The target was a carrier domain-containing protein from Bacteroidota.

Target sequence: MKNQIIEQIRENLLEIIPELEGKIISNDEKLSDIGANSIDRAELIALTLEQLEKEIPRIELAGAQTINELAELIAEK

Starting binder sequence: QESLEEMLRDALVIFDGAQRDEAERGLRRVVRSLEAEAGESSPEELRRRFREAFRKAVPRLRARFRAQQ

This is the structural model for those sequences.
Amino acid sequence: MKNQIIEQIRENLLEIIPELEGKIISNDEKLSDIGANSIDRAELIALTLEQLEKEIPRIELAGAQTINELAELIAEK
Amino acid sequence: QESLEEMLRDALVIFDGAQRDEAERGLRRVVRSLEAEAGESSPEELRRRFREAFRKAVPRLRARFRAQQ
């Protein structure tokens, strides 16, 4: 479940920020350091939750700063 | 029962700075439209409609901010 969510998040990041294609992106790197501004992160969350058919309040995800953290919170809910 | 205003405020948590201000303006228009259409919608139906509208609005917000930079 978490690994599947991680892969979904990584695919979505490339869709939202095409400039990441071909770059090495760590699951523990901060999304802001990767180049995702707050709109990018909002889009990432919205797209990912839709694809997983999950209804999680954004406030419960707001503390996640990395791909791993976001995936863990989504998997727990 | 969770209101559309509460859903809007939760959705804005991720945005910051000028991006939050623009997102709020766009999403308040969505909320007004949904309030006009809500009728006797269940809380779950209302959340689903808000989620769908939010999903459609966010890429347009992103494109506007990227075009301005």

Every structure and binding outcome described here was computed, and none was measured.

The V13T mutation, in helix 1 of the binder, was predicted to diminish binding sharply relative to the starting design, which served as the initial reference. Val13 had rested against target Ile59, whereas the mutant could not be placed reliably on the target. Threonine has nearly the shape of valine but replaces a methyl group with a hydroxyl, which probably suited this hydrophobic contact poorly.

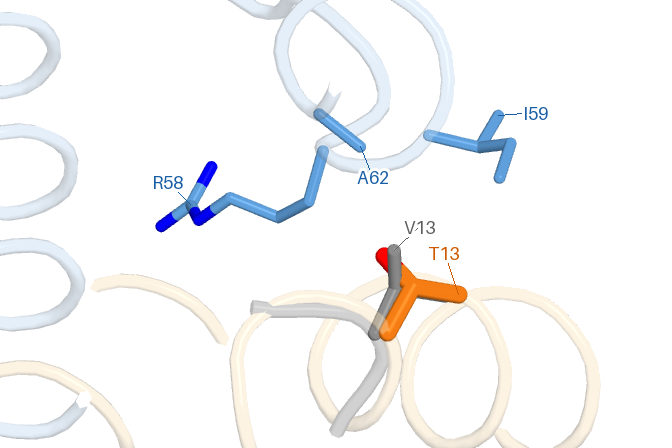
V13T is shown with the old side chain in gray, the new one in orange, and target Arg58, Ile59 and Ala62 in blue. The close-ups each come from a single predicted structure, whose polar contacts are dashed; some don't hold up in repeat predictions, and the text doesn't count them.

With Q19F, in helix 2, predicted affinity was far lower. Binder Gln19 had lain against target Asn37 and Ile39 while hydrogen bonding to Ser38 and to the backbone of Ser38 and Ile39. A phenyl ring cannot make those bonds, which may explain why no dependable binding mode emerged.

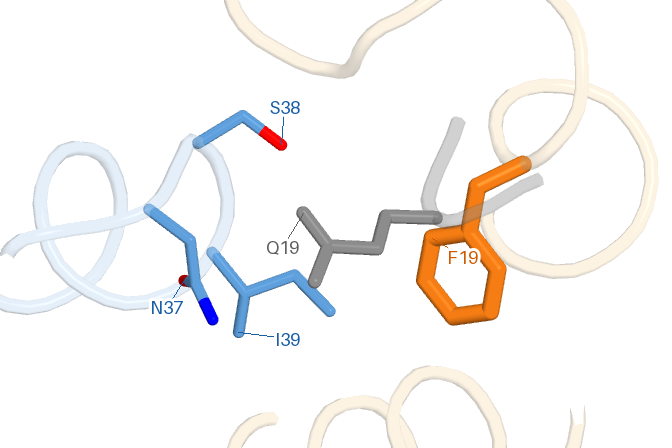
Q19F is shown beside target Asn37, Ser38 and Ile39.

Q19L was computed to be strongly unfavorable, and the position of the bound mutant was uncertain. Leucine is much closer to glutamine in size and could in principle still lean on target Ile39. The result therefore pointed to the missing amide, more than to excess bulk, as the likely problem.

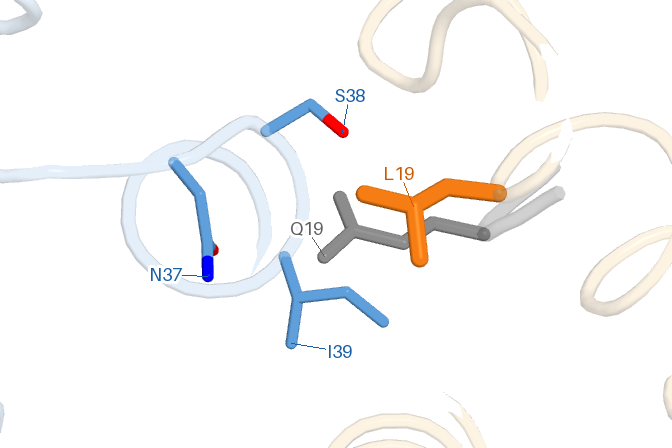
Target Asn37, Ser38 and Ile39 are drawn around Q19L.

The Q19W mutant had much lower predicted affinity than the reference and gave no well-defined complex. Tryptophan can donate a hydrogen bond, but it is bulky and lacks the carbonyl oxygen with which glutamine can accept bonds from backbone NH groups. It was presumably a poor match for target Ser38 and Ile39, which begin a helix.

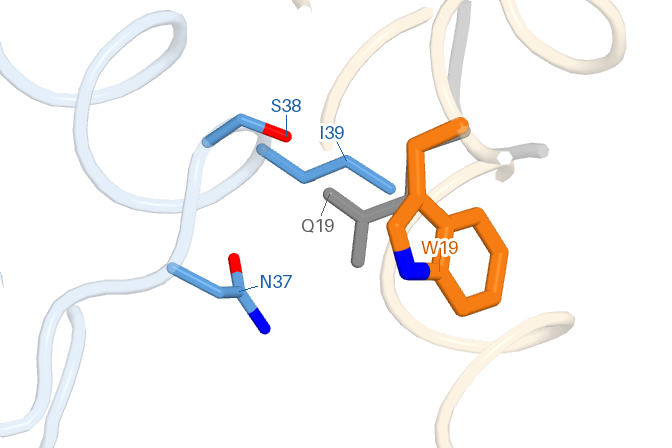
Q19W appears with target Asn37, Ser38 and Ile39.

In helix 3, L61N was predicted to be very harmful. Binder Leu61 had only grazed target Ile39, so its direct contact did little to explain why the mutant lacked a reliable pose. Asparagine is polar and forms helices less readily than leucine, and it may have disturbed the binder's own structure.

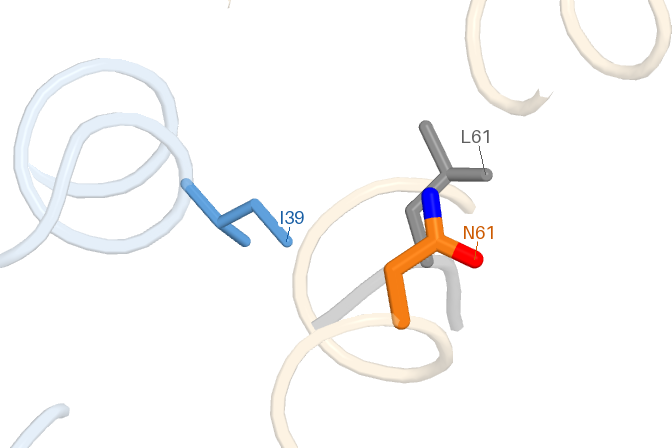
The binder mutation L61N is shown near target Ile39.

V58I, also in helix 3, was predicted to boost binding, and this mutant became the reference. Binder Ile58 sat against target Glu43 just as Val58 had, so no new partner accounted for the gain. The additional carbon may have filled the space beside the aliphatic part of Glu43 more completely while keeping the position hydrophobic.

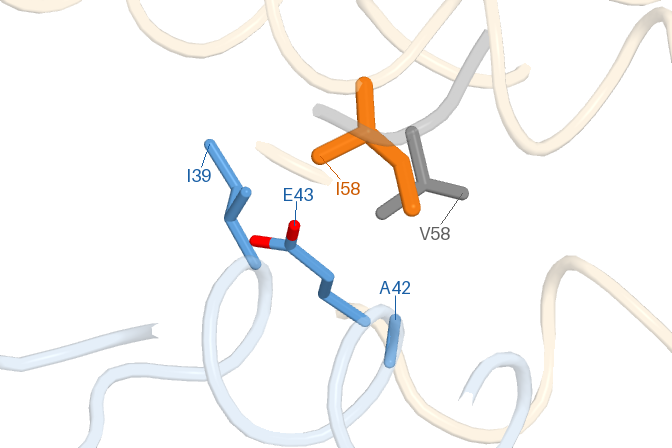
V58I is drawn with target Ile39, Ala42 and Glu43.

When Q19G was introduced into the new reference, the modelled interface deteriorated severely, leaving no trustworthy placement. Glycine removed the side chain that had touched target Ile39 and hydrogen bonded at Ser38 and Ile39, and it may also have loosened helix 2. Aromatic, aliphatic and minimal replacements had thus fared alike, consistent with a specific need for the glutamine amide.

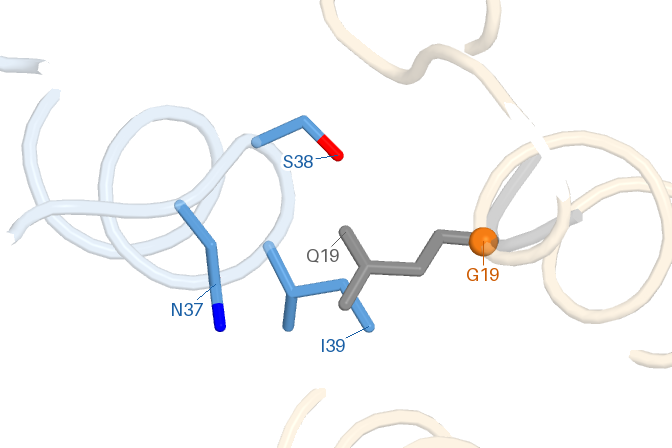
Q19G is shown next to target Asn37, Ser38 and Ile39.

V13T, retested in the presence of Ile58, was computed to be highly unfavorable. This time a complex was resolved in the model, and binder Thr13 still met target Ile59 as valine had. Keeping the contact was evidently not enough, possibly because the hydroxyl gave up water without finding a polar partner in return.

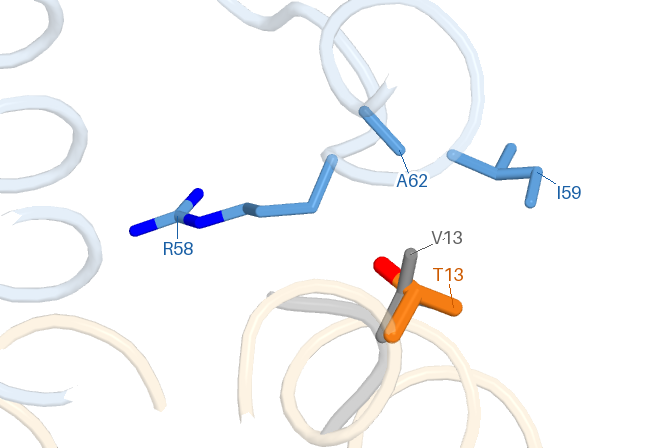
V13T is shown with target Arg58, Ile59 and Ala62.

Predicted affinity fell steeply with F15M, in the loop between helices 1 and 2. Binder Phe15 had covered target Ile39 and Ala42, but the methionine mutant could not be positioned with confidence. Although methionine is also hydrophobic, its flexible chain probably could not replace the broad, rigid surface of the ring.

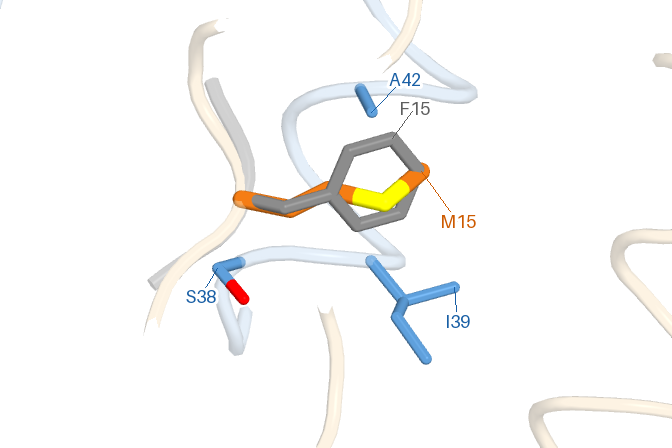
Target Ser38, Ile39 and Ala42 are drawn alongside F15M.

The modelled interface improved with F54E+F65L, both in helix 3, and the pair was carried into the reference. Binder Phe54 had contacted target Ala46, whereas Glu54 formed a salt bridge with target Arg58; Leu65 kept the contact that Phe65 had made with target Ile39. Binder Asp16, Arg47 and Arg51 gained packing against target Ser38, Glu55 and Arg58, respectively, while Gln19 lost its hydrogen bond to the target Ser38 backbone. The new charge pair was a plausible source of the gain, but neither mutation was tested alone, so neither could be credited.

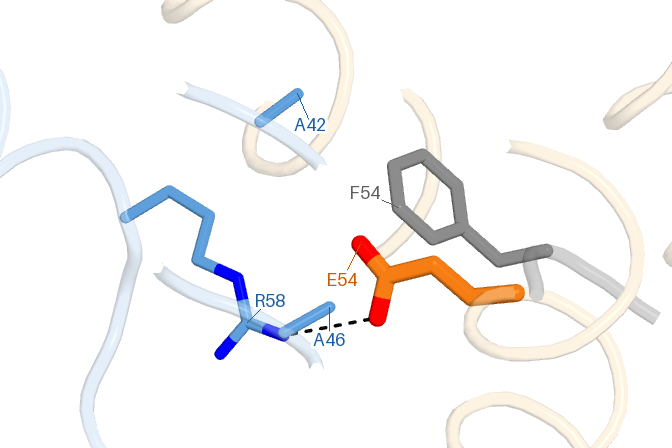
F54E is shown with target Ala42, Ala46 and Arg58.

I14F, in helix 1, was predicted to diminish binding greatly. Binder Ile14 had nestled among target Arg41, Ala42, Ile45, Arg58 and Ala62. Phe14 retained all of these except Arg41 and made a backbone hydrogen bond to target Ser38, but binder Asp16 lost both its backbone bond and its packing there. The larger ring seemed to fit the pocket only at the cost of shifting the adjoining loop.

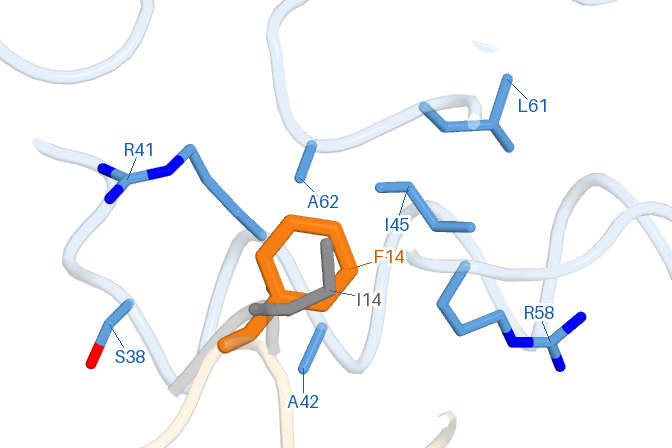
I14F is drawn among target Ser38, Arg41, Ala42, Ile45, Arg58, Leu61 and Ala62.

The helix 3 mutation P59R was predicted to be harmless but offered no clear benefit, and the reference kept its proline. Binder Pro59 had pressed against target Glu43, which Arg59 only brushed despite its complementary charge. Binder Arg62 meanwhile gained a hydrogen bond to the backbone of target Ile16 and a salt bridge with target Asp40. These changes may have offset one another, or the added polar contacts may have been worth little.

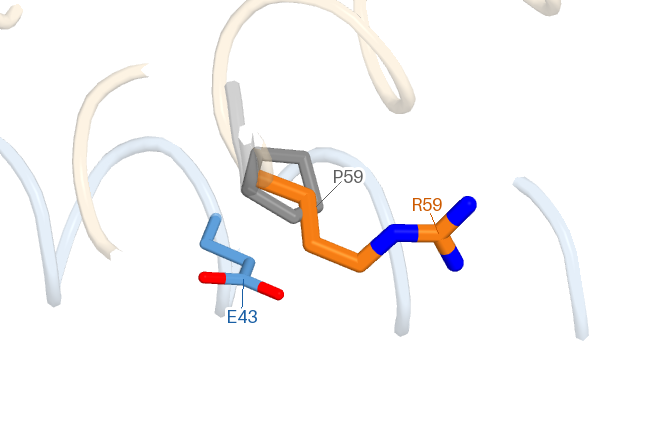
P59R appears beside target Glu43.

For L65Y, toward the end of helix 3, predicted affinity was higher, and the mutant became the reference. Binder Tyr65 lay against target Ile39, as leucine and phenylalanine had before it, so the contacts alone did not explain the gain. Tyrosine may have offered a broader face than leucine while leaving its hydroxyl in water. It was not compared directly with phenylalanine in the same background.

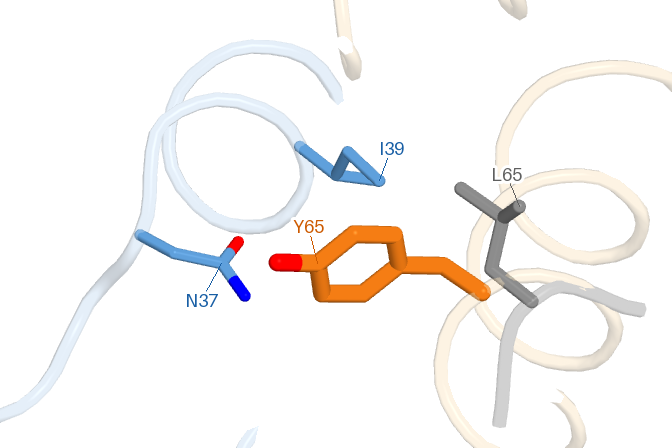
L65Y is shown with target Asn37 and Ile39.

R51A, in helix 3, caused the modelled interface to deteriorate markedly. Binder Arg51 had formed a salt bridge with target Glu55 and lain against target Arg58 despite their like charges, whereas Ala51 made no persistent contact. Binder Ile14 also lost its packing against target Arg41 and Arg58, as did binder Arg47 against target Glu55. A new hydrogen bond from binder Arg62 to the target Ile16 backbone did not compensate. Arg51 therefore appeared to support neighboring contacts as well as its own.

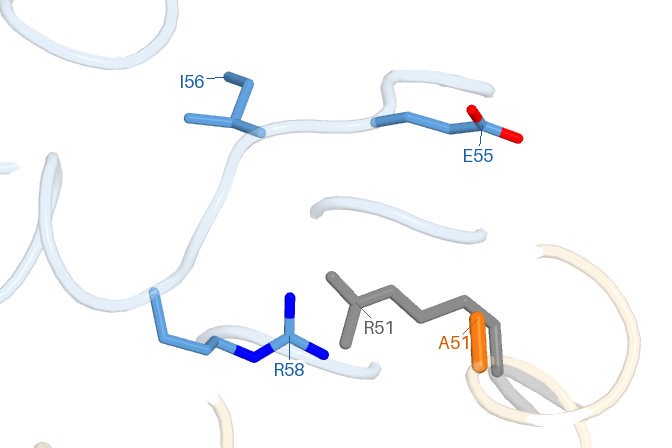
Target Glu55, Ile56 and Arg58 are drawn near R51A.

D10A, in helix 1, was computed to be very unfavorable. Binder Asp10 had rested on target Pro57 and Arg58 and hydrogen bonded to the backbone of Arg58 and Ile59. A short carboxylate side chain is well suited to the exposed NH groups at the start of a helix such as this one. Alanine probably removed that anchor, and the mutant had no convincing bound arrangement.

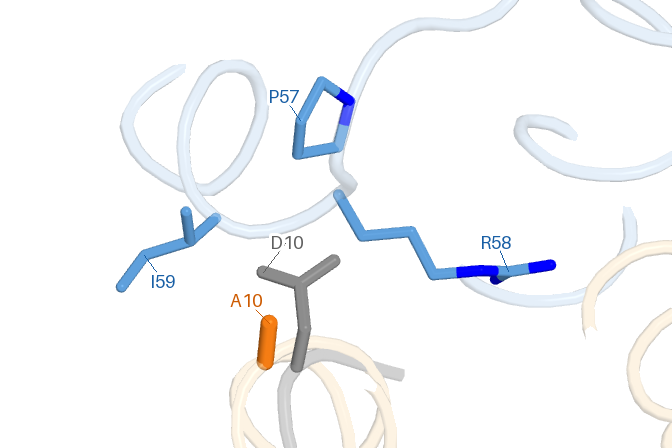
D10A is shown beside target Pro57, Arg58 and Ile59.

At the neighboring position, A11H was predicted to be strongly harmful. Binder Ala11 had scarcely reached target Arg58, while His11 made fuller contact with it. Binder Arg47 lost its packing against target Glu55, and the charge of binder Arg51 no longer lay close to target Arg58. Although the added contact and reduced repulsion might have seemed useful, the ring may have crowded Arg58 and upset the surrounding arrangement.

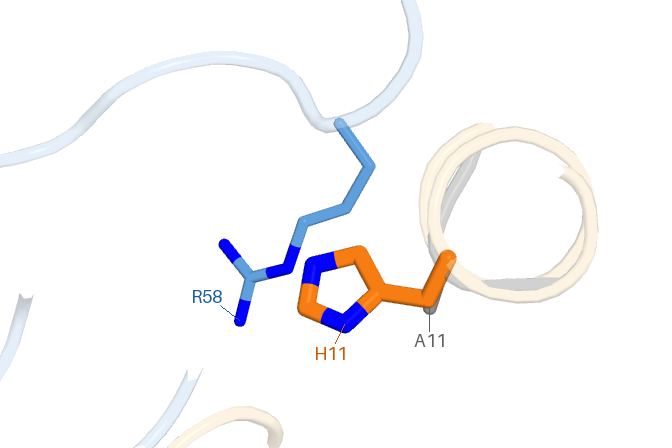
A11H is drawn with target Arg58.

Predicted affinity was far lower for R51E+R62M, a helix 3 double mutant for which no reliable complex was obtained. Binder Arg51 had paired with target Glu55 and leaned on Arg58, and binder Arg62 had paired with target Glu43 while touching Ile16 and Ile39. Glutamate would be expected to repel Glu55, and methionine cannot form a salt bridge. The effects could not be separated, although R51A suggested that losing Arg51 might have been sufficient.

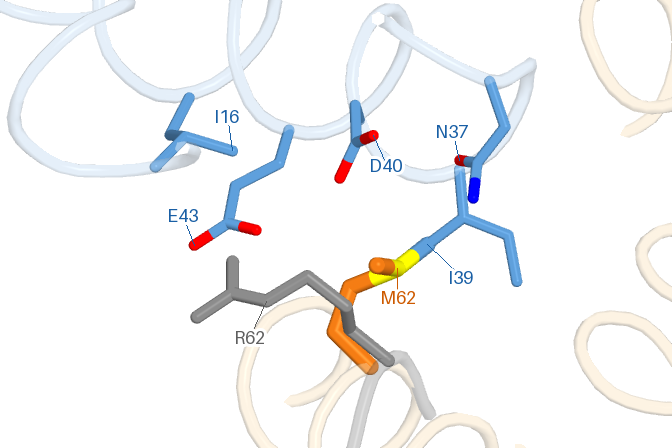
R62M is shown among target Ile16, Asn37, Ile39, Asp40 and Glu43.

I14K, in helix 1, was predicted to diminish binding drastically, and the mutant's placement was uncertain. Binder Ile14 had occupied the pocket formed by target Ala42, Ile45 and Ala62 together with Arg41 and Arg58. Lysine would have brought a positive charge into a largely nonpolar site flanked by arginines, probably incurring both desolvation and repulsion.

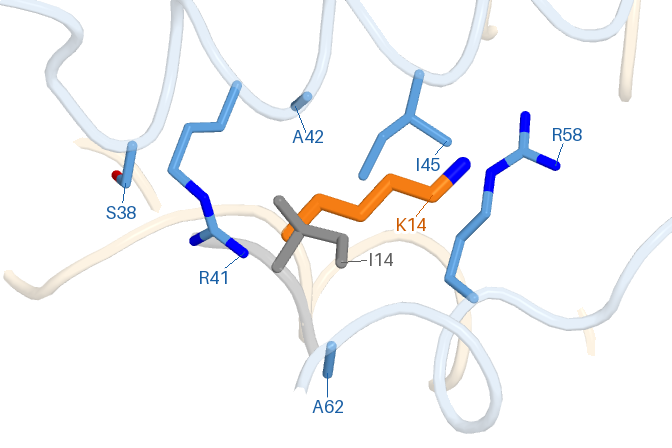
I14K, laid onto the pose of the earlier design, is shown with target Ser38, Arg41, Ala42, Ile45, Arg58 and Ala62.

The best design overall carried F54E+V58I+F65Y relative to the start. Its interface was modelled with confidence, and its predicted affinity was far higher than that of the starting binder.

Final binder sequence: QESLEEMLRDALVIFDGAQRDEAERGLRRVVRSLEAEAGESSPEELRRRFREAERKAIPRLRARYRAQQ

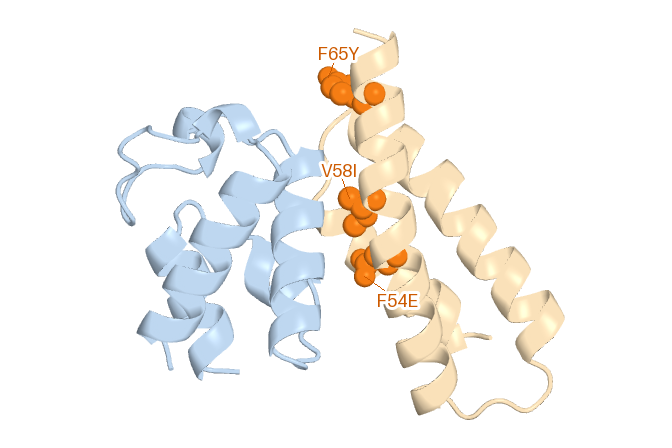
The whole final complex is shown with the target in pale blue, the binder in pale orange, and side chains that differ from the start as orange spheres.

Taken together, the predictions favored a binder with polar anchors at the starts of two target helices and closely fitted hydrophobic residues between them. The anchors were the carboxylate of binder Asp10, on the backbone of target Arg58 and Ile59, and the amide of binder Gln19, at target Ser38 and Ile39, supported by a backbone bond from binder Asp16 to Ser38. Between them, the preferred side chains were a nonpolar Val13 against target Ile59, a branched aliphatic Ile14 in the pocket around target Ile45, and an aromatic Phe15 over target Ile39 and Ala42.

Along helix 3, the predictions favored complementary charges and continued hydrophobic coverage. Binder Arg51 paired with target Glu55, and binder Glu54 with target Arg58. Binder Arg55, Arg62 and Arg66 paired with target Glu50, Glu43 and Asp40, respectively, although among these charged residues only Arg51 was tested alone. Binder Ile58 lay against target Ala42 and Glu43, while binder Leu61 and Tyr65 helped to cover target Ile39; position 59 accepted either proline or arginine. The models disfavored removing either anchor or Arg51, adding polarity at binder positions 13 or 61, placing a positive charge or a ring at 14, replacing the ring at 15 with a flexible chain, and enlarging Ala11 to histidine beside target Arg58.